A tryptophan on a strand, the only one at the site, marked a surface that ran from a hairpin across to a helix carrying tyrosine, proline and serines. That surface belonged to our target, a PadR family transcriptional regulator from Myxococcota, whose sequence here may be a single domain of the protein.

The target: MQDDLHKEASAWRSQLRKGTLELAVLLLLRRGRRYGLEIVDVLNEAGLGISEGSIYPLLSRLKAEKKVTTEWVQAEAGHAHKYYELTDHGRQTCSLLLEAWRDYVAAFDRLAGKKG

The starting design, a 74-residue minibinder: DAEELYTQEELERLIARRLGISEREARKYVRIYRRGMVEFGMIEEDEEDPQYTEDDAEDLYDFAYYRYIERRRR

Folding the sequences together gives this model.
Amino acid sequence: MQDDLHKEASAWRSQLRKGTLELAVLLLLRRGRRYGLEIVDVLNEAGLGISEGSIYPLLSRLKAEKKVTTEWVQAEAGHAHKYYELTDHGRQTCSLLLEAWRDYVAAFDRLAGKKG
Amino acid sequence: DAEELYTQEELERLIARRLGISEREARKYVRIYRRGMVEFGMIEEDEEDPQYTEDDAEDLYDFAYYRYIERRRR
């Protein structure tokens, strides 16, 4: 039935999103430092459907792996925001992951019958 | 300089105190955060005693305060 196929496609998209979220975050941070909620909002505006529950633990892991650093910056009103910024290691990681992603896309295009 | 680690219940109490909310409400936010940790393989889904860092507590405070608590105070 068509409903079963749509559910299967939705599940596949969810798995793909989970496998690529780190690259999405690194690409965004390559453009400038951002705080966690800002990252969520920008990625969701891009159509990735990302929750706060996904982004903050990922950011914590990236910090533990020394791919980002953090700085508390005082907001004009309210509490400070924790900003995330790429380290040199994070920038190198971003470049390598983007290259790997492009290779995977090219390989899948060849399998689908596109010219390599 | 030893990293302070919290159990789930300790994190819930800490967040409730820092945000001025009930432990039941803090548990909601901790559950959201824990779900993400499972999603990214930082803990196992059936892990009985996950441990959280002060960085986890800070991140949880930031998202809960600015997304949920501050909005209600306006």

Every structure and outcome you will meet was predicted by computer, and none was checked by experiment. The binder faced the target with its second helix, the loop after it and its third helix. Each round made one edit to the working design, meaning the best binder so far.

## Round 1: Ile69Tyr

We began with Ile69Tyr in the binder's third helix, where the isoleucine had no lasting contact with the target. Given this edit, the variant was expected to equal the starting design in binding. The tyrosine found no partner either, which probably explained the tie, and Ile69 stayed.

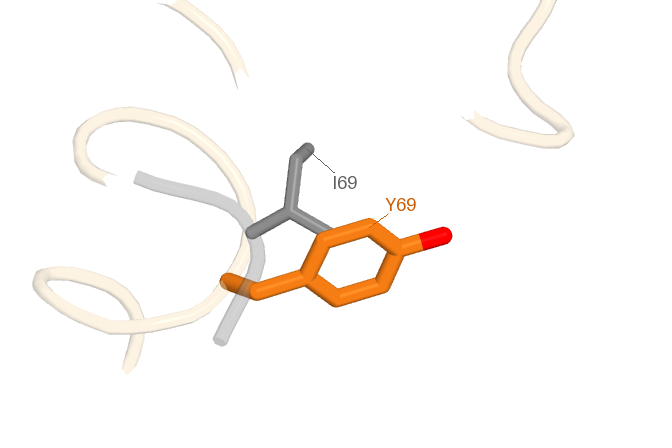
Ile69Tyr, with the old side chain gray and the new one orange; target residues, blue in these close-ups, were too distant to draw here. Only one of the repeated predictions is pictured each time, with dashes for its possible hydrogen bonds; the text follows the consensus of the predictions, so the two can differ.

## Round 2: Tyr61Arg

The binder's Tyr61, in the same helix, leaned on the target's His79 and hydrogen-bonded to it. The binder bearing Tyr61Arg was predicted to stick as well as the working design. The arginine lay against the target's Trp72 and His79 and bonded to the backbone of Ala80. One set of contacts apparently paid for the other, and the tyrosine remained.

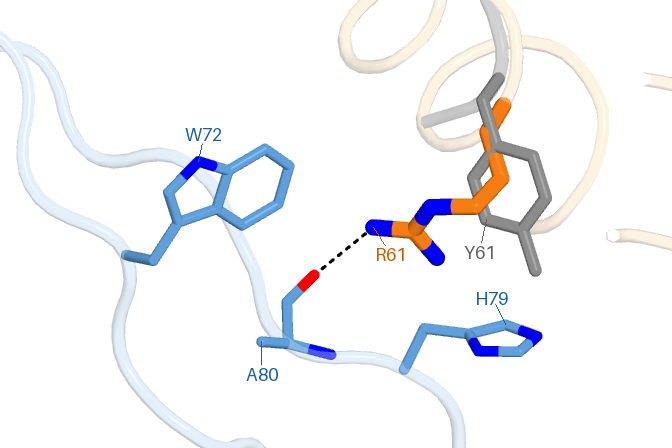
Tyr61Arg beside the target's Trp72, His79 and Ala80.

## Round 3: Asp59Tyr

Next came Asp59Tyr. This third-helix aspartate touched the target's Tyr56, formed a salt bridge with Lys82 and hydrogen-bonded to Tyr84. The edit seemed to leave predicted affinity where it was. The tyrosine rested on the target's Ser60 and Lys82 without those polar bonds, so perhaps they had been worth little. The edit was not kept.

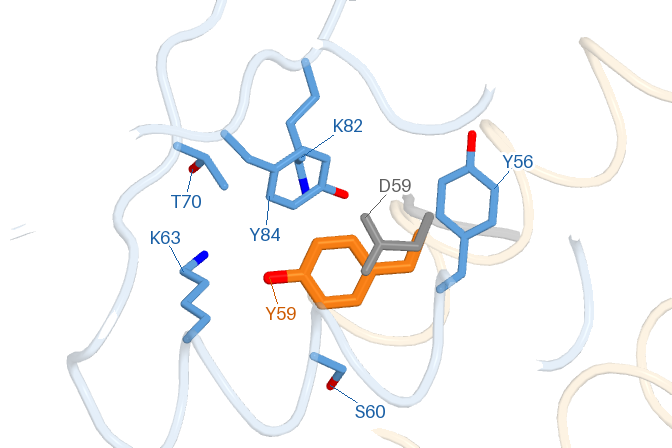
Asp59Tyr among the target's Tyr56, Ser60, Lys82 and Tyr84.

## Round 4: Phe40Lys

On the binder's second helix, Phe40 nestled against the target's Leu21, Ser54 and Leu58, and its backbone hydrogen-bonded to the target's Arg61. Predicted binding after Phe40Lys deteriorated. The variant could not be placed reliably on the target, so we had no new contacts to read. A charge among leucines was a likely cause, since they offer nothing to replace the water it sheds. Phe40 stayed.

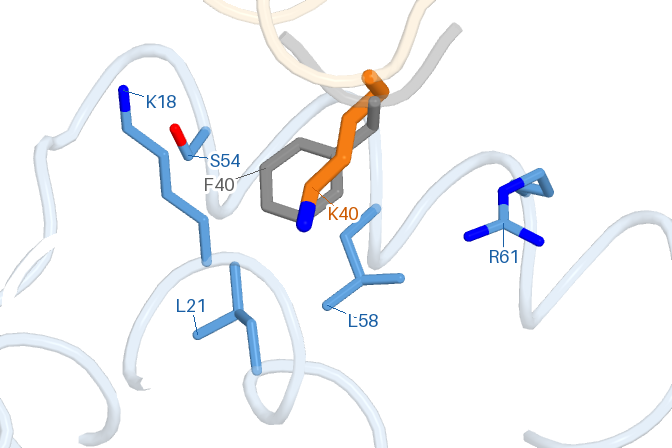
Phe40Lys with the target's Lys18, Leu21, Ser54, Leu58 and Arg61.

## Round 5: Arg67Tyr

Back on the third helix, the binder's Arg67 lay along the target's Leu37 and Glu52, making a salt bridge with the glutamate. Given Arg67Tyr, the variant was expected to match the working design in binding. The tyrosine held no consistent contact, which suggested that the salt bridge was dispensable. With nothing gained, the arginine was retained.

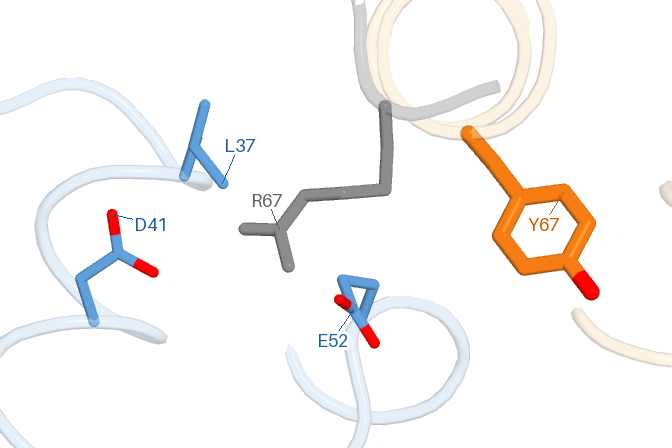
Arg67Tyr near the target's Leu37, Asp41 and Glu52.

## Round 6: Asp59Ala

Asp59Ala cut back the binder aspartate that engaged the target's Tyr56, Lys82 and Tyr84. The binder bearing it was predicted to stick far better and became the working design. The alanine touched only Tyr56. Nearby, the binder's Asp62 lost its hydrogen bond to that tyrosine and picked up contact with the target's Trp72.

Why would removing bonds help? Alanine favors a helix, takes little room and buries no charge, so it may have let the helix settle more comfortably. A tyrosine here, you will recall, had shed the charge but added bulk, and brought no gain.

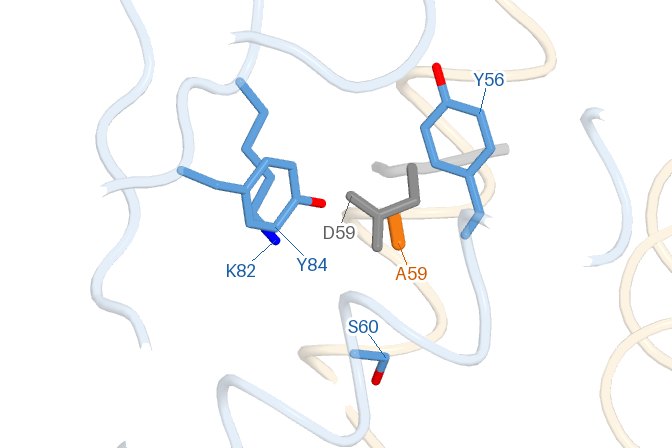
Asp59Ala among the target's Tyr56, Ser60, Lys82 and Tyr84.

## Round 7: Asp62Asn

One turn along, the binder's Asp62 now rested on the target's Tyr56 and Trp72. Asp62Asn seemed to leave predicted affinity lower. The asparagine kept only Trp72, although the binder's Tyr66 gained a hydrogen bond to the backbone of the target's Ala80. The two side chains are similar in shape, so the negative charge probably mattered, with the target's Lys82 close by. Asp62 stayed.

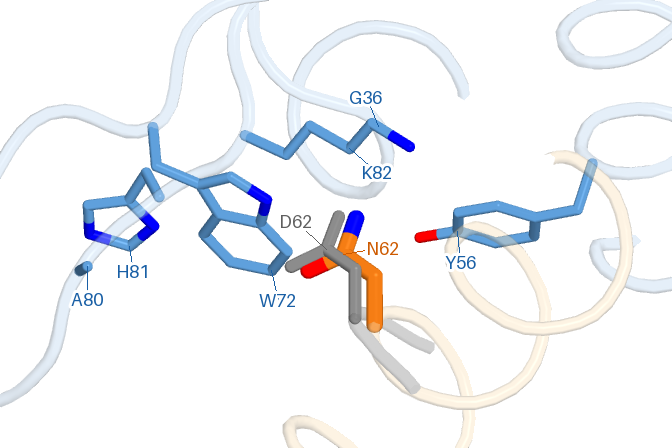
Asp62Asn with the target's Tyr56, Trp72, His81 and Lys82.

## Round 8: Tyr66Glu

Another turn along the third helix, the binder's Tyr66 by now touched just the target's Leu37. Computed binding after Tyr66Glu improved, and the edit was carried forward. The glutamate preserved that contact and hydrogen-bonded to the target's His79 and His81. A carboxylate accepts hydrogen bonds readily from histidines, which plausibly explained the gain.

The neighbors shifted too. The binder's Ala59 moved from the target's Tyr56 to Ser60, its Asp62 traded contact with Trp72 for a hydrogen bond to Tyr84, and its Tyr65 came to rest on Trp72.

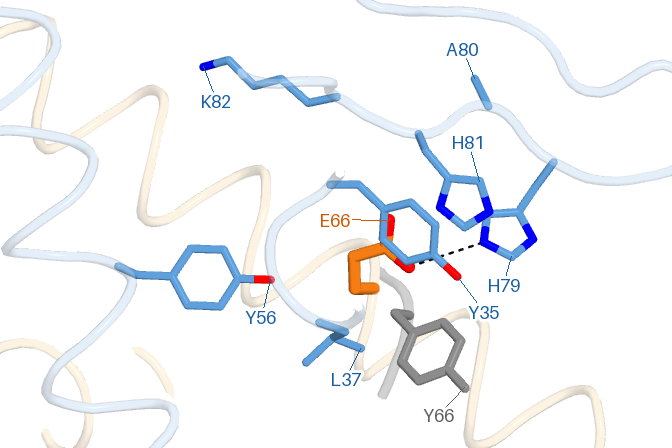
Tyr66Glu with the target's Leu37, His79 and His81.

## Round 9: Glu66Lys

Glu66Lys reversed the charge of that same binder residue, which touched the target's Leu37 and bonded to both histidines. Given this edit, the variant was expected to fall far short of the working design in binding. The lysine reached Leu37 but bonded to neither histidine. Other contacts rearranged, and the binder's Glu58 lost a salt bridge to the target's Lys63. Lysine cannot accept hydrogen bonds when charged and may have been repelled by the target's nearby Lys82. Glu66 was retained.

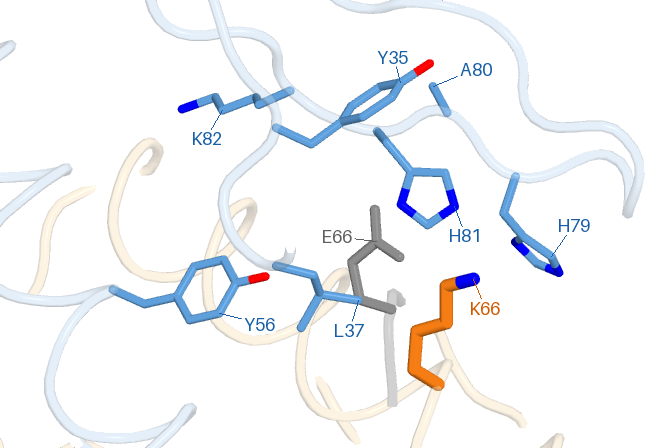
Glu66Lys with the target's Leu37, His79, His81 and Lys82.

## Round 10: Met42Tyr

In the loop after the binder's second helix, Met42 lay over the target's Pro57 and Arg61. The binder bearing Met42Tyr was predicted to stick about as well as the working design. The ring covered the same residues, and the binder's Asp56 gained a salt bridge with the target's Arg61. Either side chain apparently made an adequate cover, and the methionine stayed.

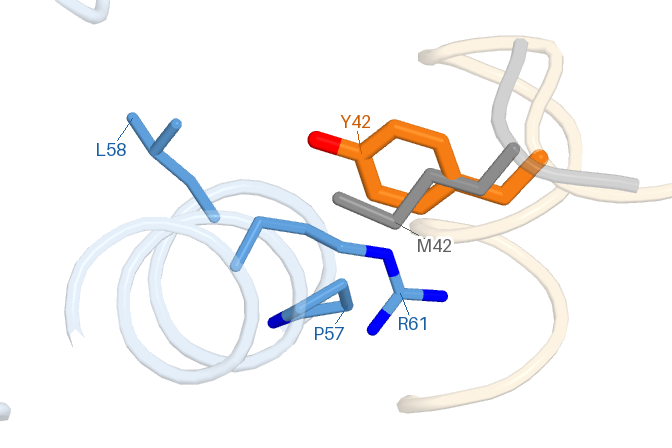
Met42Tyr over the target's Pro57, Leu58 and Arg61.

## Round 11: Phe40Leu

The binder's Phe40 was at this point touching the target's Leu21 and Leu58. Phe40Leu seemed to leave predicted affinity higher, and it joined the working design. The leucine gave up Leu21 but fitted against the target's Ser54, Pro57 and Leu58. Taken with the lysine result, this suggested a patch that wanted a hydrophobic partner, with a branched side chain fitting better than a flat ring.

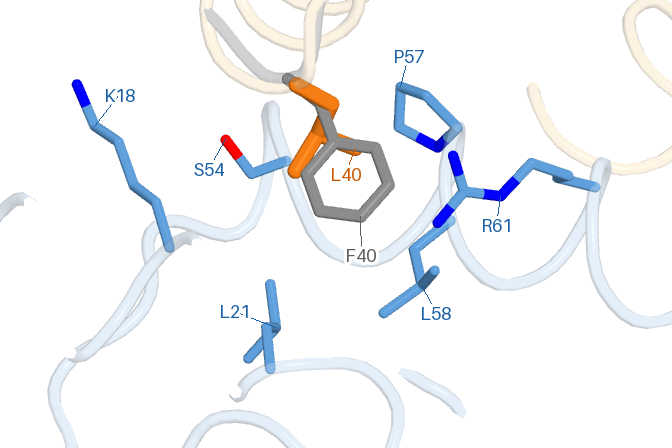
Phe40Leu with the target's Leu21, Ser54, Pro57 and Leu58.

## Round 12: Met42Tyr with Leu40

Met42Tyr came up again, now with Leu40 nearby, and the binder's methionine still covered the target's Pro57 and Arg61. Modelled binding after the edit remained comparable. The tyrosine took over the same contacts, so the new neighbor did not appear to change what the loop needed. Met42 remained.

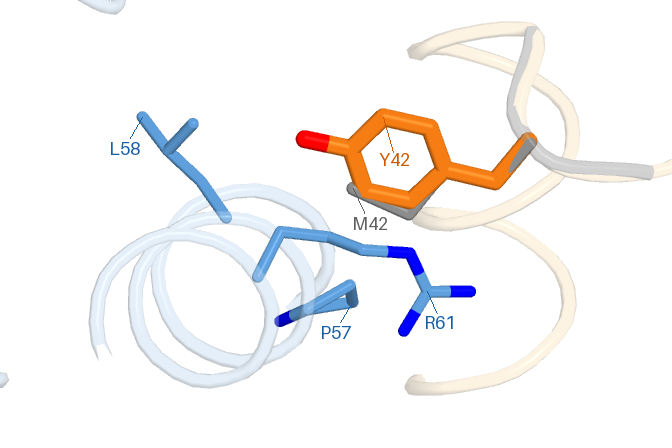
Met42Tyr beside the target's Pro57, Leu58 and Arg61.

## Round 13: Phe63Leu

The binder's Phe63, in the third helix, pressed against the target's Glu52 and Tyr56. Given Phe63Leu, the variant was expected to bind on a par with the working design. The leucine held on to Tyr56 alone, and the binder's Ala59 regained contact with that ring. Nonpolar cover for the tyrosine was perhaps sufficient, aromatic or not. The edit was left behind.

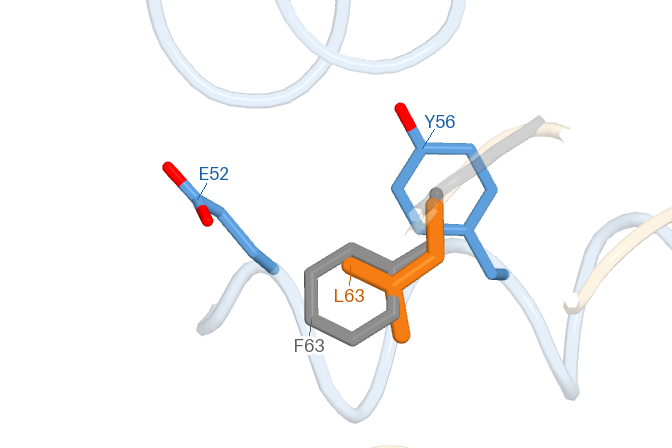
Phe63Leu against the target's Glu52 and Tyr56.

## Round 14: Ile69Tyr in a changed setting

We met Ile69Tyr again, but the binder's isoleucine had since come into contact with the target's His79. The binder bearing the tyrosine was predicted to stick as well as the working design. It touched the same histidine, and at this edge of the interface a ring seemed to offer nothing extra. Ile69 stayed.

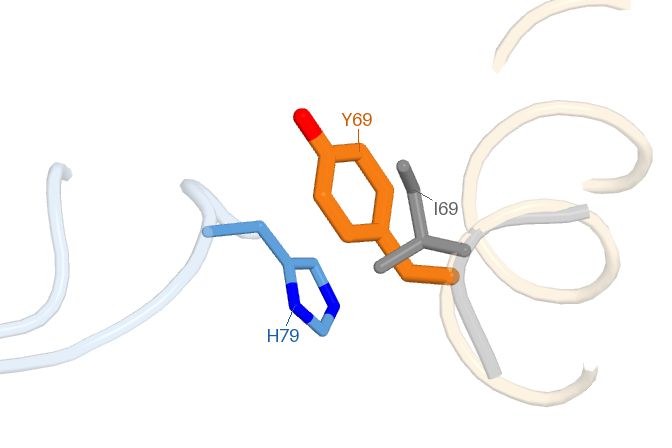
Ile69Tyr next to the target's His79.

## Round 15: Asp46Ser

Asp46Ser removed a charge from the binder's loop, at a position with no regular partner on the target. It appeared to leave predicted affinity where it was. The serine also stayed clear, so the charge presumably mattered little to the interface, and the edit was dropped.

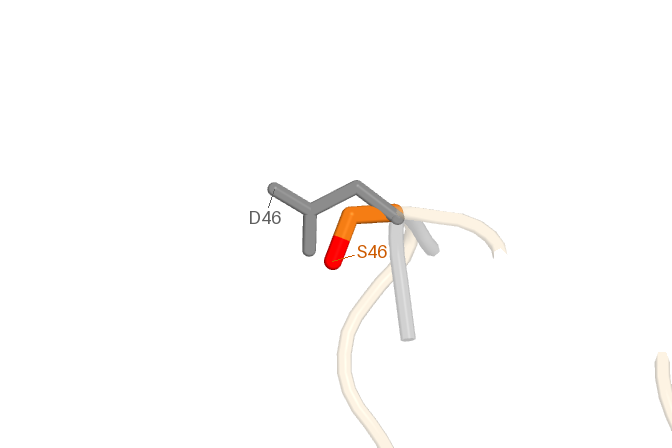
Asp46Ser, with no target residue near enough to draw.

## Round 16: Ala59Tyr

The binder's Ala59 sat against the target's Ser60. Computed binding after Ala59Tyr deteriorated sharply. The tyrosine touched the target's Leu59, Ser60, Lys82 and Tyr84, but its neighbors paid for it. The binder's Asp56 lost a backbone hydrogen bond to Ser60, its Glu58 lost the salt bridge to Lys63, and its Asp62 came away from Lys82.

The ring probably wedged the helix off the target. That fitted round 3, where tyrosine had only tied with aspartate, itself a poor occupant beside alanine. Ala59 was retained.

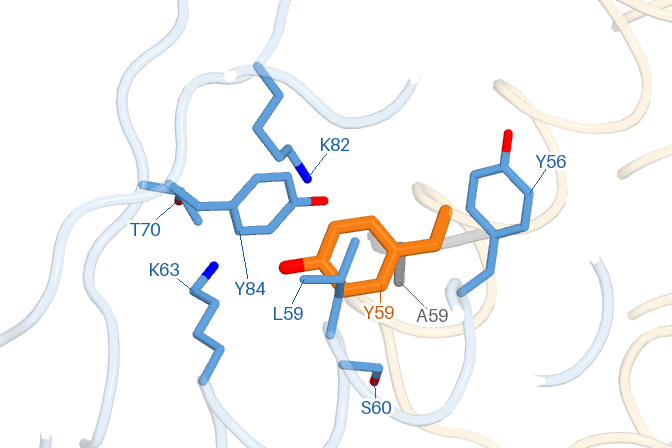
Ala59Tyr among the target's Leu59, Ser60, Lys63, Lys82 and Tyr84.

## Round 17: Arg72Gly

Near the end of the third helix, the binder's Arg72 had no sustained contact with the target. Given Arg72Gly, the variant was expected to equal the working design in binding. The glycine made no contact either, and any loosening of the helix so near its tip probably cost little. The arginine stayed.

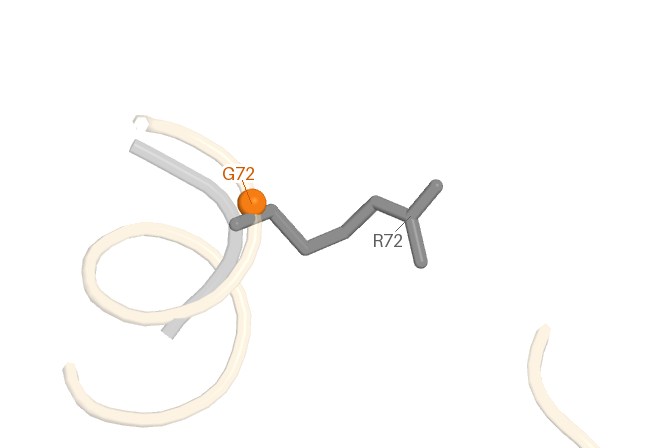
Arg72Gly, too far from the target for any of its residues to be drawn.

## Round 18: Gly36Gln

In the binder's second helix, Gly36 only grazed the target's Gly53, Ser54 and Pro57. The binder bearing Gly36Gln was predicted to stick far worse than the working design. The glutamine pressed on those same residues. The binder's Met42 gained contact with the target's Leu58 and its Phe63 with Gly53, but its Glu39 lost a hydrogen bond to Ser54. The glycine had likely allowed a close approach that left no room for a long side chain, and it was kept.

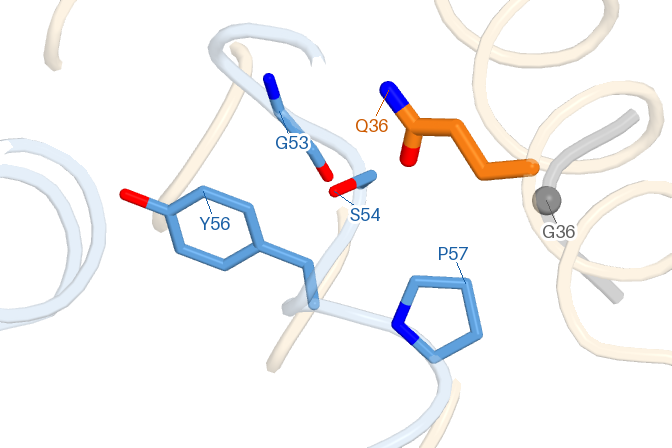
Gly36Gln facing the target's Gly53, Ser54, Tyr56 and Pro57.

## Round 19: Glu70Ile

The binder's Glu70, late in the third helix, had no dependable contact with the target. Glu70Ile seemed to leave predicted affinity unchanged. The isoleucine did reach the target's His79, but a touch at the rim was apparently worth little, and the edit was not adopted.

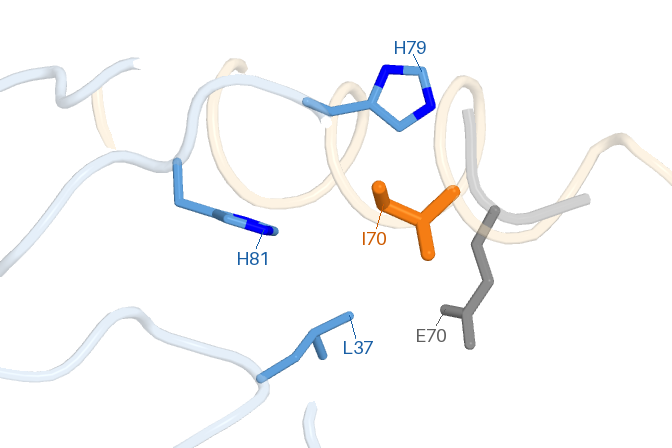
Glu70Ile near the target's Leu37, His79 and His81.

## The final design and the target's preferences

The best design overall was the one from round 11, carrying Phe40Leu, Asp59Ala and Tyr66Glu. It was predicted to bind far better than the start, and its interface was modelled with confidence.

Its sequence: DAEELYTQEELERLIARRLGISEREARKYVRIYRRGMVELGMIEEDEEDPQYTEDDAEALYDFAYERYIERRRR

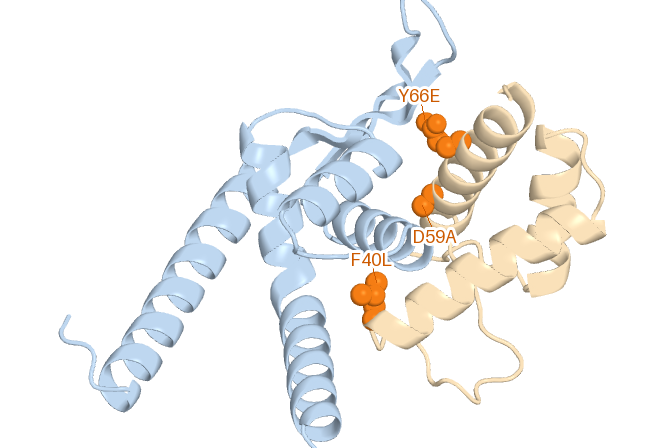
The whole final complex, with the target pale blue, the binder pale orange and the side chains that differ from the start shown as orange spheres.

So what did this target want? Around its Gly53, Ser54, Pro57 and Leu58, the predictions favored a close, nonpolar fit, with glycine at binder position 36 and leucine at 40. The binder's Tyr33 and Met37 also covered Pro57, and its Glu39 bonded to Ser54, though none of them was edited.

Along the third helix, the predictions favored a small residue at binder position 59, where alanine faced the target's Ser60 and gave the largest gain. They favored acids farther along: aspartate at 62, by the target's Lys82 and Tyr84, and glutamate at 66, bonded to its His79 and His81. Binder positions 42, 61, 63, 67, 69 and 70 accepted the replacements tried, as did the more distant 46 and 72.

The things to avoid, in these predictions, were bulk at binder positions 36 and 59, lysine at 40 or 66, and loss of the charge at 62. Extra contacts were no guarantee of stronger predicted binding. The models favored small side chains where the surfaces came closest, a well-fitting hydrophobic one on the leucine patch, and carboxylates facing the histidines and lysine of the strand.